Interviewer: Which surface of the target does this antibody cover?

Designer: The target is a thioredoxin family protein from Mycoplasmatota, and the Fv covers its WCGDC motif, the helix running out of it and neighbouring loops. Every structure and outcome here is computed, with no experimental confirmation.

Interviewer: The target sequence is: METLLWKEAQEKIEKGVVLLEFFVTWCGDCKMMQPVMETVSEHFKDNKNVQIIKVNAEESGLFRKAGTRFEVLKVPTQLVLKDGEILFKNFEYCPKEKLIQEVEKALTK

The starting design, numbered sequentially along each chain, is: VH: QVQLVQSGAEVKKPGSSVKVSCKASGYSLSNAFVSWVRQAPGQGLEWIGGIFDLLGFINYNAKFQGRVTITVDKSTTTAYMELSSLRSEDTAVYFCARKESDNSFSSMAVWGQGTTVTVSS VL: DIQMTQSPSSLSASVGDRVTITCKASQSIEKGLAWYQQKPGKAPKFLIYAADLLDSGVPDRFSGSGSGTDFTLTISSLQPEDFATYFCQQTYDLPYTFGQGTKLEIK

Structure prediction before any mutation:
């Protein structure tokens, strides 16, 4: 699992299966999700077809921008992408089991 | 509308324990961050700890670590806070509070009515 | 732990006055700040999150501002129901911590 600058993340999210989380550093909800994201990252650690990427929503300029590709209206926001297509999106809290399920679904699509 | 209803006032002796309950109506407590906060007479607010049961997340203020336990009972939609080794300084009103689900930044949007705990000899 | 310091500790004002309460964090908390109103014998009532966003149903005479370490709650035209104690809380890091409160009294 990597925290990337948005410029770097943009290059990586267009291919393969990506679990993408947007956060801000002053968000308590984001900190509560950190152990969940770490567990999901450990689950897929040996699967080179899965990338898990975190992006600072403020640094990216995407925070609370309606009508945009990802519409990061709340933080944290989790997305599962397959070749740049959004297959799953969740605001705030998501259990590890649901995140793992959605990534596995994306791998078989 | 979500309501949090707490157990009644308690009078305790030093060295004993207290367990305060916080029952939700109209919403689950397992899928929200639930905090416990206390307010000593004439004093400010002090965060004791919190639990997000669905995520397996528990955090205690270091001041209370070792003598506080916070739990959620899913079947009764009730949160509990147990504080042991009570001393006179623990006399306070104890509140449960939970985050509103539509607000990423609020930690304590919905509050219980408070439970007065008095610790005296 | 992040210390939150409010000023003033008490304030006397009249209905219709504009009032300002400040809150200072011991380190940058960016916009991770909430404001609460508390009346005697009651639980706190949530007002403002993310330093400057009003909770649903909060009158628009309430506003918040600030980022980093210095924050302000403003009531633009004080109403009789606004006499209460106000607390700030940082939502940046655990343990959550509160300012000591500002008591707003009728003059």
């Amino acid at each position: 699992m990597e925290t990337l600058l948005w410029k770097e993340a943009q290059e990586k999210i267009e291919k393969g299966v990506v679990l993408l989380e947007f956060f801000v550093t002053w968000c308590g909800d984001c900190k509560m999700m950190q152990p969940v994201m770490e567990t999901v990252s450990e689950h897929f650690k040996d699967n080179k077809n899965v990338q898990i990427i975190k992006v600072n929503a403020e640094e990216s300029g995407l925070f609370r921008k309606a009508g945009t590709r990802f519409e990061v209206l709340k933080v944290p926001t989790q997305l599962v992408l397959k070749d740049g297509e959004i297959l799953f999106k969740n605001f705030e809290y998501c259990p590890k089991e649901k995140l793992i399920q959605e990534v596995e679904k994306a791998l078989t699509k | 509308q979500v309501q949090l209803v707490q157990s009644g006032a308690e009078v305790k002796k030093p060295g004993s324990s207290v367990k305060v309950s916080c029952k939700a109506s109209g919403y689950s407590l397992s899928n929200a961050f639930v905090s416990w906060v206390r307010q000593a007479p004439g004093q400010g607010l002090e965060w004791i700890g919190g639990i997000f049961d669905l995520l397996g997340f528990i955090n205690y203020n270091a001041k209370f670590q070792g003598r506080v336990t916070i739990t959620v009972d899913k079947s009764t939609t009730t949160a509990y806070m147990e504080l042991s080794s009570l001393r006179s300084e623990d006399t306070a009103v104890y509140f449960c509070a939970r985050k509103e689900s539509d607000n990423s930044f609020s930690s304590m949007a919905v509050w219980g009515q408070g439970t007065t705990v008095t610790v005296s000899s | 732990d992040i210390q939150m310091t409010q000023s003033p500790s008490s304030l006397s004002a009249s209905v219709g006055d504009r009032v300002t309460i400040t809150c200072k964090a011991s380190q940058s908390i960016e916009k991770g700040l909430a404001w609460y109103q508390q009346k005697p014998g009651k639980a706190p009532k949530f007002l403002i999150y993310a330093a400057d966003l009003l909770d649903s149903g909060v009158p628009d005479r309430f506003s918040g501002s600030g980022s980093g370490t210095d924050f302000t709650l403003t009531i633009s035209s004080l109403q009789p129901e606004d006499f209460a104690t106000y607390f700030c809380q940082q939502t940046y890091d655990l343990p959550y911590t509160f300012g000591q409160g500002t008591k707003l009294e009728i003059k």

We begin with light Y92L. This CDR-L3 tyrosine rests against target T25 and W26, with a backbone hydrogen bond to target K31. What happens?

Designer: Predicted affinity falls, so the starting design remains the template, our running best. The variant has no reliable placement, but leucine may cover the tryptophan less well than a ring does.

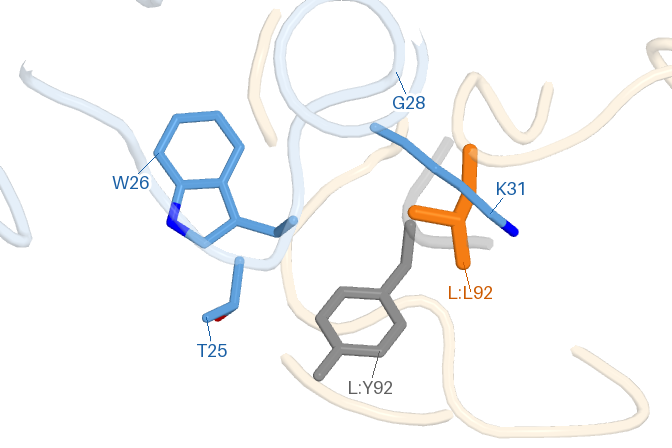
Light Y92L, with the old side chain gray, the new one orange, and target T25, W26, G28 and K31 blue. Dashes in these pictures mark polar contacts in a single prediction; the description keeps to bonds found in a majority of the models.

Interviewer: And heavy F105P, in CDR-H3, where phenylalanine touches target W26, C27, F63 and V75?

Designer: It is predicted to be deleterious. The binding geometry is uncertain; proline probably underfills this hydrophobic patch and constrains the loop.

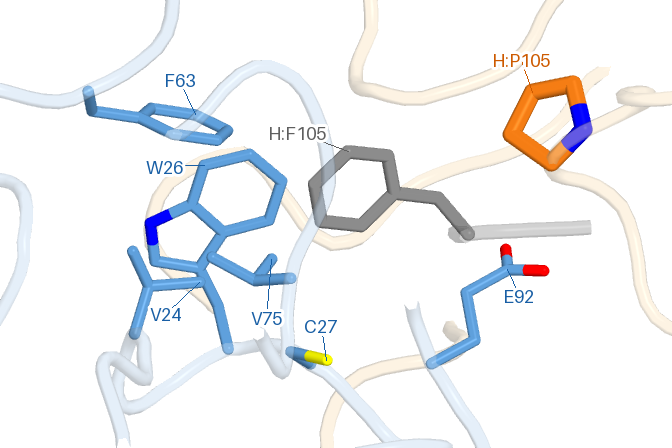
Heavy F105P laid onto the template's pose, near target W26, C27, F63 and V75.

Interviewer: Light K31, in CDR-L1, lies against target W26. What about K31V?

Designer: The modelled interaction gets weaker, with no dependable pose. Short, branched valine may not reach along the tryptophan as lysine does.

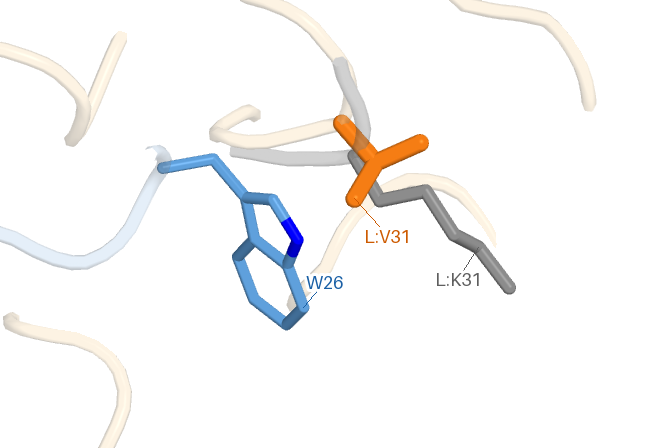
Light K31V beside target W26.

Interviewer: Heavy K99Y/light K31F changes that same lysine and one in CDR-H3, which touches target Y93 and forms salt bridges with target D29 and E92. The result?

Designer: Predicted affinity falls, and the new contacts are unclear. Lost charge pairing is plausible, but either mutation could be responsible.

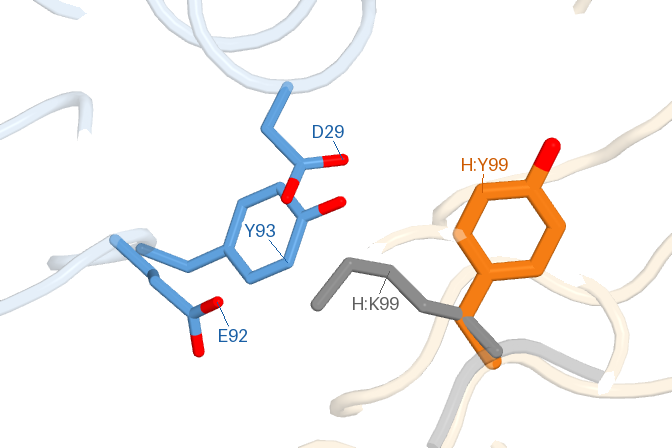
Heavy K99Y laid onto the template's pose, near target D29, E92 and Y93.

Interviewer: What about heavy K99A/S101Y, replacing that salt-bridging lysine and a serine that grazes target K74 and E92?

Designer: It is predicted to be strongly deleterious. No trustworthy pose emerges. Both rounds removing heavy K99 suggest its charge matters, though neither isolates it.

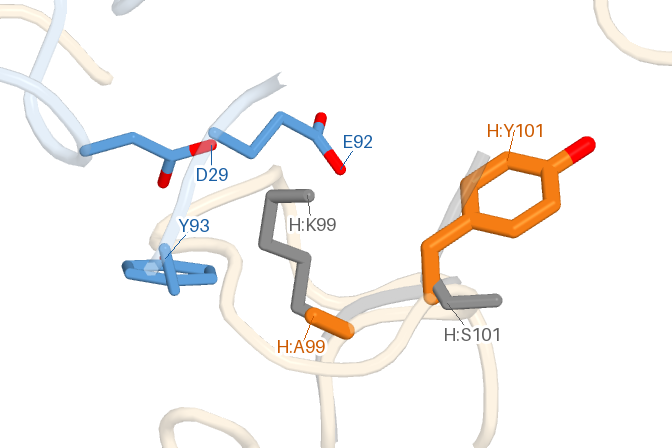
Heavy K99A/S101Y laid onto the template's pose, near target D29, E92 and Y93.

Interviewer: Heavy L54I/F105L alters a CDR-H2 contact with target P95 and the phenylalanine in the hydrophobic patch. How does it fare?

Designer: Predicted affinity rises, and this becomes the template. Heavy I54 still meets target P95, while heavy L105 keeps target W26 and C27 but loses F63 and V75. These contacts don't explain the gain.

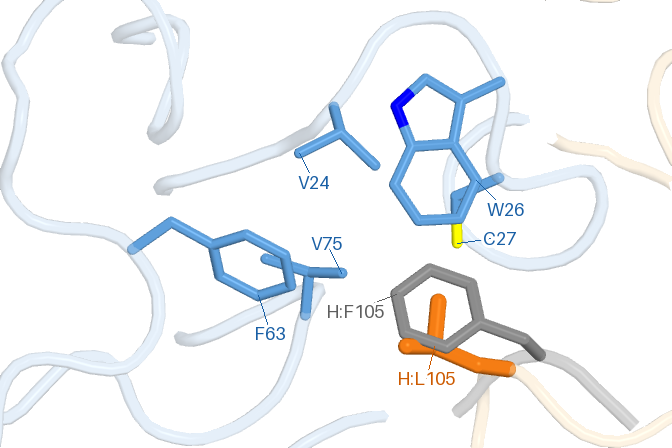
Heavy F105L with target V24, W26, C27, F63 and V75.

Interviewer: Light L94, in CDR-L3, has no consistent target contact. What does L94F do?

Designer: The modelled interaction gets stronger, and the mutation is kept. The ring reaches target G28 and M32, and light Y96 gains a hydrogen bond to target D29. Phenylalanine probably fills space beside the helix.

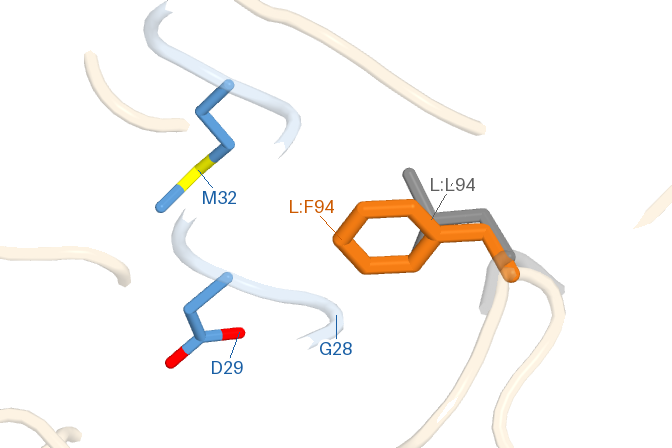
Light L94F with target G28, D29 and M32.

Interviewer: Heavy F33H/light F94W changes that ring and a CDR-H1 ring lying on target D29 and M32. What follows?

Designer: Predicted affinity falls sharply. Light W94 retains target M32, but heavy H33 only skims the target. The pose shifts, and despite new contacts elsewhere, CDR-H2 loses target M33, V36 and P95. Histidine's polarity or tryptophan's bulk could be responsible.

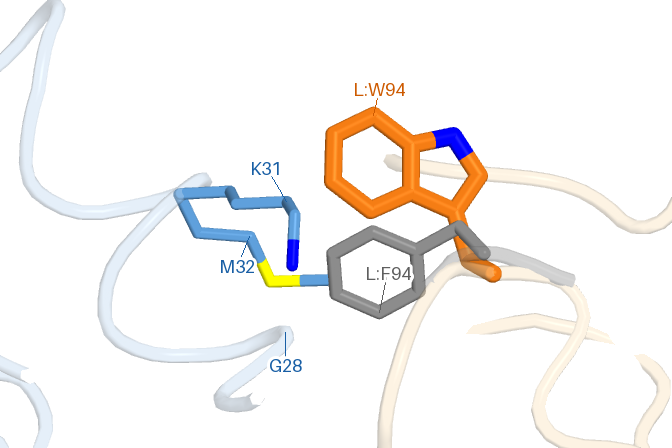
Light F94W, with the template laid onto the new pose, near target G28, K31 and M32.

Interviewer: And light D93L, at a CDR-L3 salt bridge with target K31?

Designer: The modelled interaction gets much weaker. Leucine still touches that lysine but cannot pair with its charge, which is the likely cost. Heavy K99 also loses target Y93.

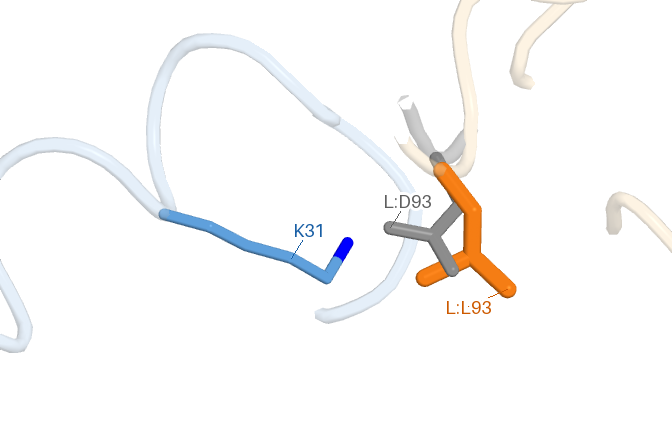
Light D93L beside target K31.

Interviewer: Heavy L105F restores phenylalanine where leucine touches target W26 and C27. What happens?

Designer: It is predicted to be beneficial and joins the template. The ring adds target V24, F63 and V75, apparently filling the patch better. This hints that heavy L54I drove the earlier gain, though the background has since changed.

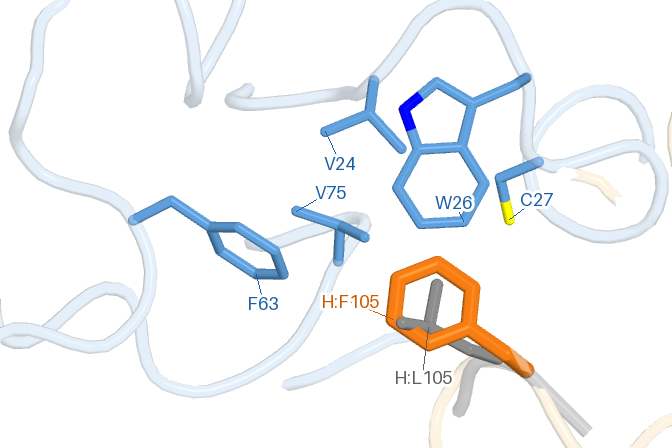
Heavy L105F with target V24, W26, C27, F63 and V75.

Interviewer: Light Y96, in CDR-L3, contacts target G28 and hydrogen-bonds to the backbone and side chain of target D29. How about Y96W?

Designer: Predicted affinity falls. Tryptophan reaches target M32 but loses those bonds, and light T91 and Y92 lose their backbone bonds to target G28. The tyrosine hydroxyl probably helps seat the loop.

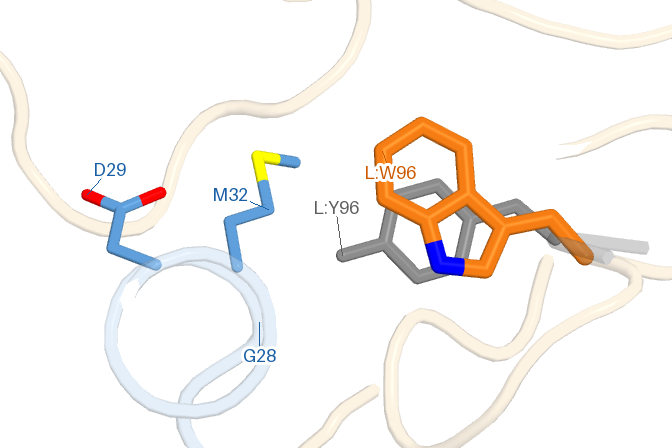
Light Y96W with target G28, D29 and M32.

Interviewer: And light T91I, where threonine bonds backbone to backbone with target G28?

Designer: The modelled interaction gets weaker. That bond survives, and light K31 gains a salt bridge with target E58, so the contacts leave the decline unexplained.

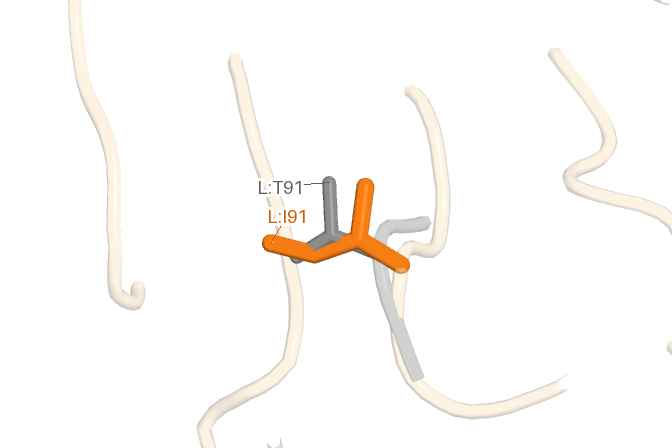
Light T91I, with no target residue close enough to draw.

Interviewer: Heavy F57L/light Y96R replaces a CDR-H2 ring on target M32 and the tyrosine bonded to target D29. The outcome?

Designer: It is predicted to be strongly deleterious, and the binder cannot be placed reliably. Arginine may not reproduce tyrosine's geometry despite the nearby acid, or leucine may cover the methionine poorly.

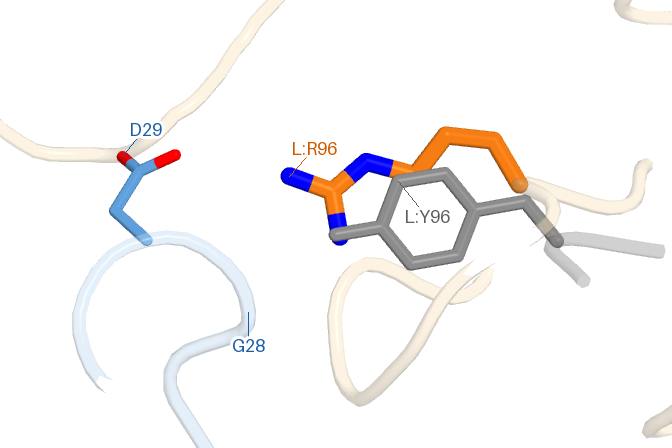
Light Y96R with target G28 and D29.

Interviewer: What of heavy S104R/F105P? The serine touches target V75 and hydrogen-bonds to its backbone, beside the phenylalanine in the hydrophobic patch.

Designer: Predicted affinity falls. Neither new residue holds a steady contact. Proline was already unfavorable alone, so arginine's share is unknown.

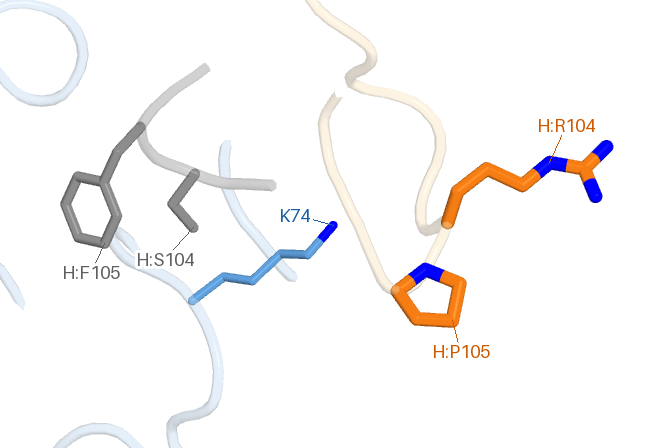
Heavy S104R/F105P, with the template laid onto the new pose, near target K74.

Interviewer: Heavy I54E/light Y49W changes the contact with target P95 and a framework tyrosine brushing target R64. What happens?

Designer: The pair is predicted to be deleterious. Glutamate hardly reaches target P95, tryptophan only brushes target R64 and L73, and heavy L55 loses target V36. A charge probably suits the nonpolar proline poorly, although the mutations aren't separated.

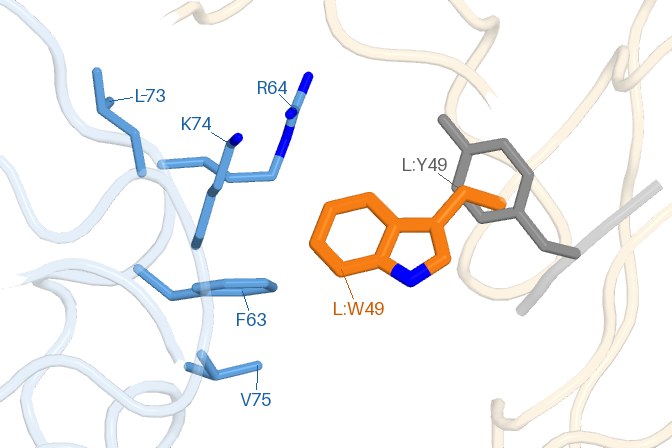
Light Y49W with target F63, R64, L73, K74 and V75.

Interviewer: Heavy S107, in CDR-H3, hydrogen-bonds to target D29. What about S107H?

Designer: It is predicted to be neutral, so the template keeps serine. Histidine preserves the bond and also leans on that aspartate, suggesting room for either polar side chain.

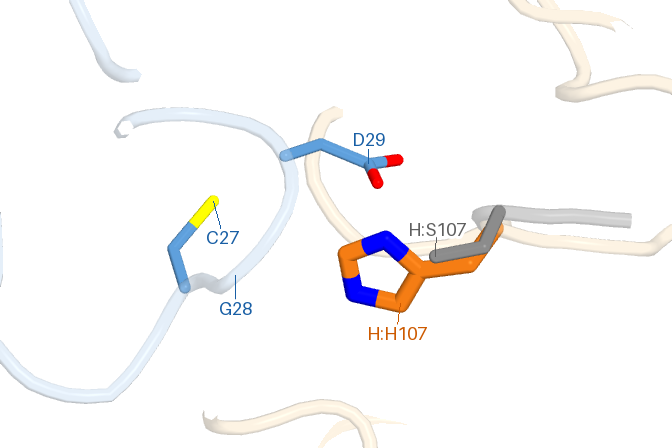
Heavy S107H with target C27, G28 and D29.

Interviewer: And light G32A, where the CDR-L1 glycine just grazes target W26?

Designer: The modelled interaction gets much weaker. Alanine presses against the tryptophan, and the heavy chain gains hydrogen bonds, but light T91 and Y92 lose their backbone bonds to target G28. The added methyl may push the light chain out of position.

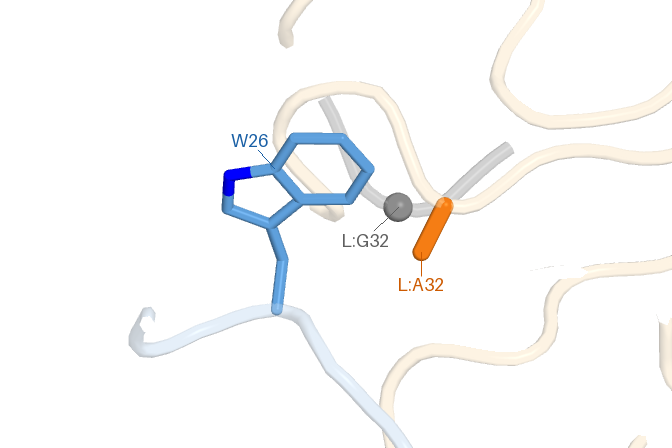
Light G32A beside target W26.

Interviewer: Which design comes out best overall?

Designer: The one carrying heavy L54I/light L94F. Its predicted binding is far better than the start's, with moderate confidence in the interface.

Its sequence is: VH: QVQLVQSGAEVKKPGSSVKVSCKASGYSLSNAFVSWVRQAPGQGLEWIGGIFDILGFINYNAKFQGRVTITVDKSTTTAYMELSSLRSEDTAVYFCARKESDNSFSSMAVWGQGTTVTVSS VL: DIQMTQSPSSLSASVGDRVTITCKASQSIEKGLAWYQQKPGKAPKFLIYAADLLDSGVPDRFSGSGSGTDFTLTISSLQPEDFATYFCQQTYDFPYTFGQGTKLEIK

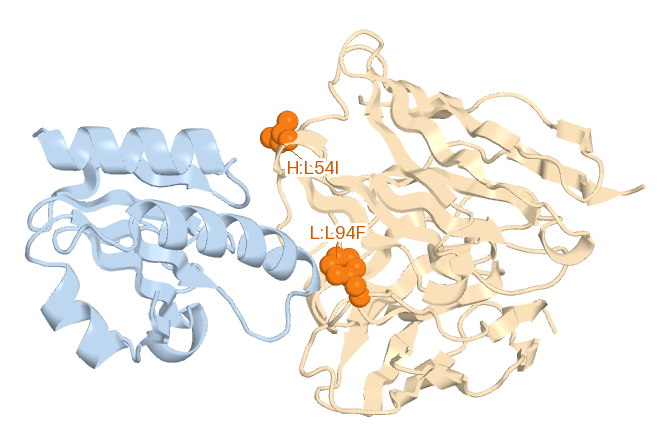
The whole final complex, target pale blue and binder pale orange, with heavy L54I and light L94F as orange spheres.

Interviewer: So what does this target want from a binder?

Designer: The predictions favor hydrophobic coverage around a polar centre. That means phenylalanine at heavy 105 for the patch around target W26, F63 and V75, and at light 94 for target G28 and M32. Heavy F33, F52, I54, L55 and F57 cover the surface from target M32 to P95, while light K31 and Y92 flank target W26.

At the centre, target D29 is met by positive heavy K99, the hydroxyl of light Y96 and a hydrogen-bonding residue at heavy 107. Target K31 prefers an acid at light 93.

The predictions also favor keeping light G32 and T91, and avoiding proline at heavy 105, tryptophan at light 96 and, less certainly, a negative charge at heavy 54. Extra bulk appears unhelpful when it costs CDR-L3 its backbone bonds to target G28.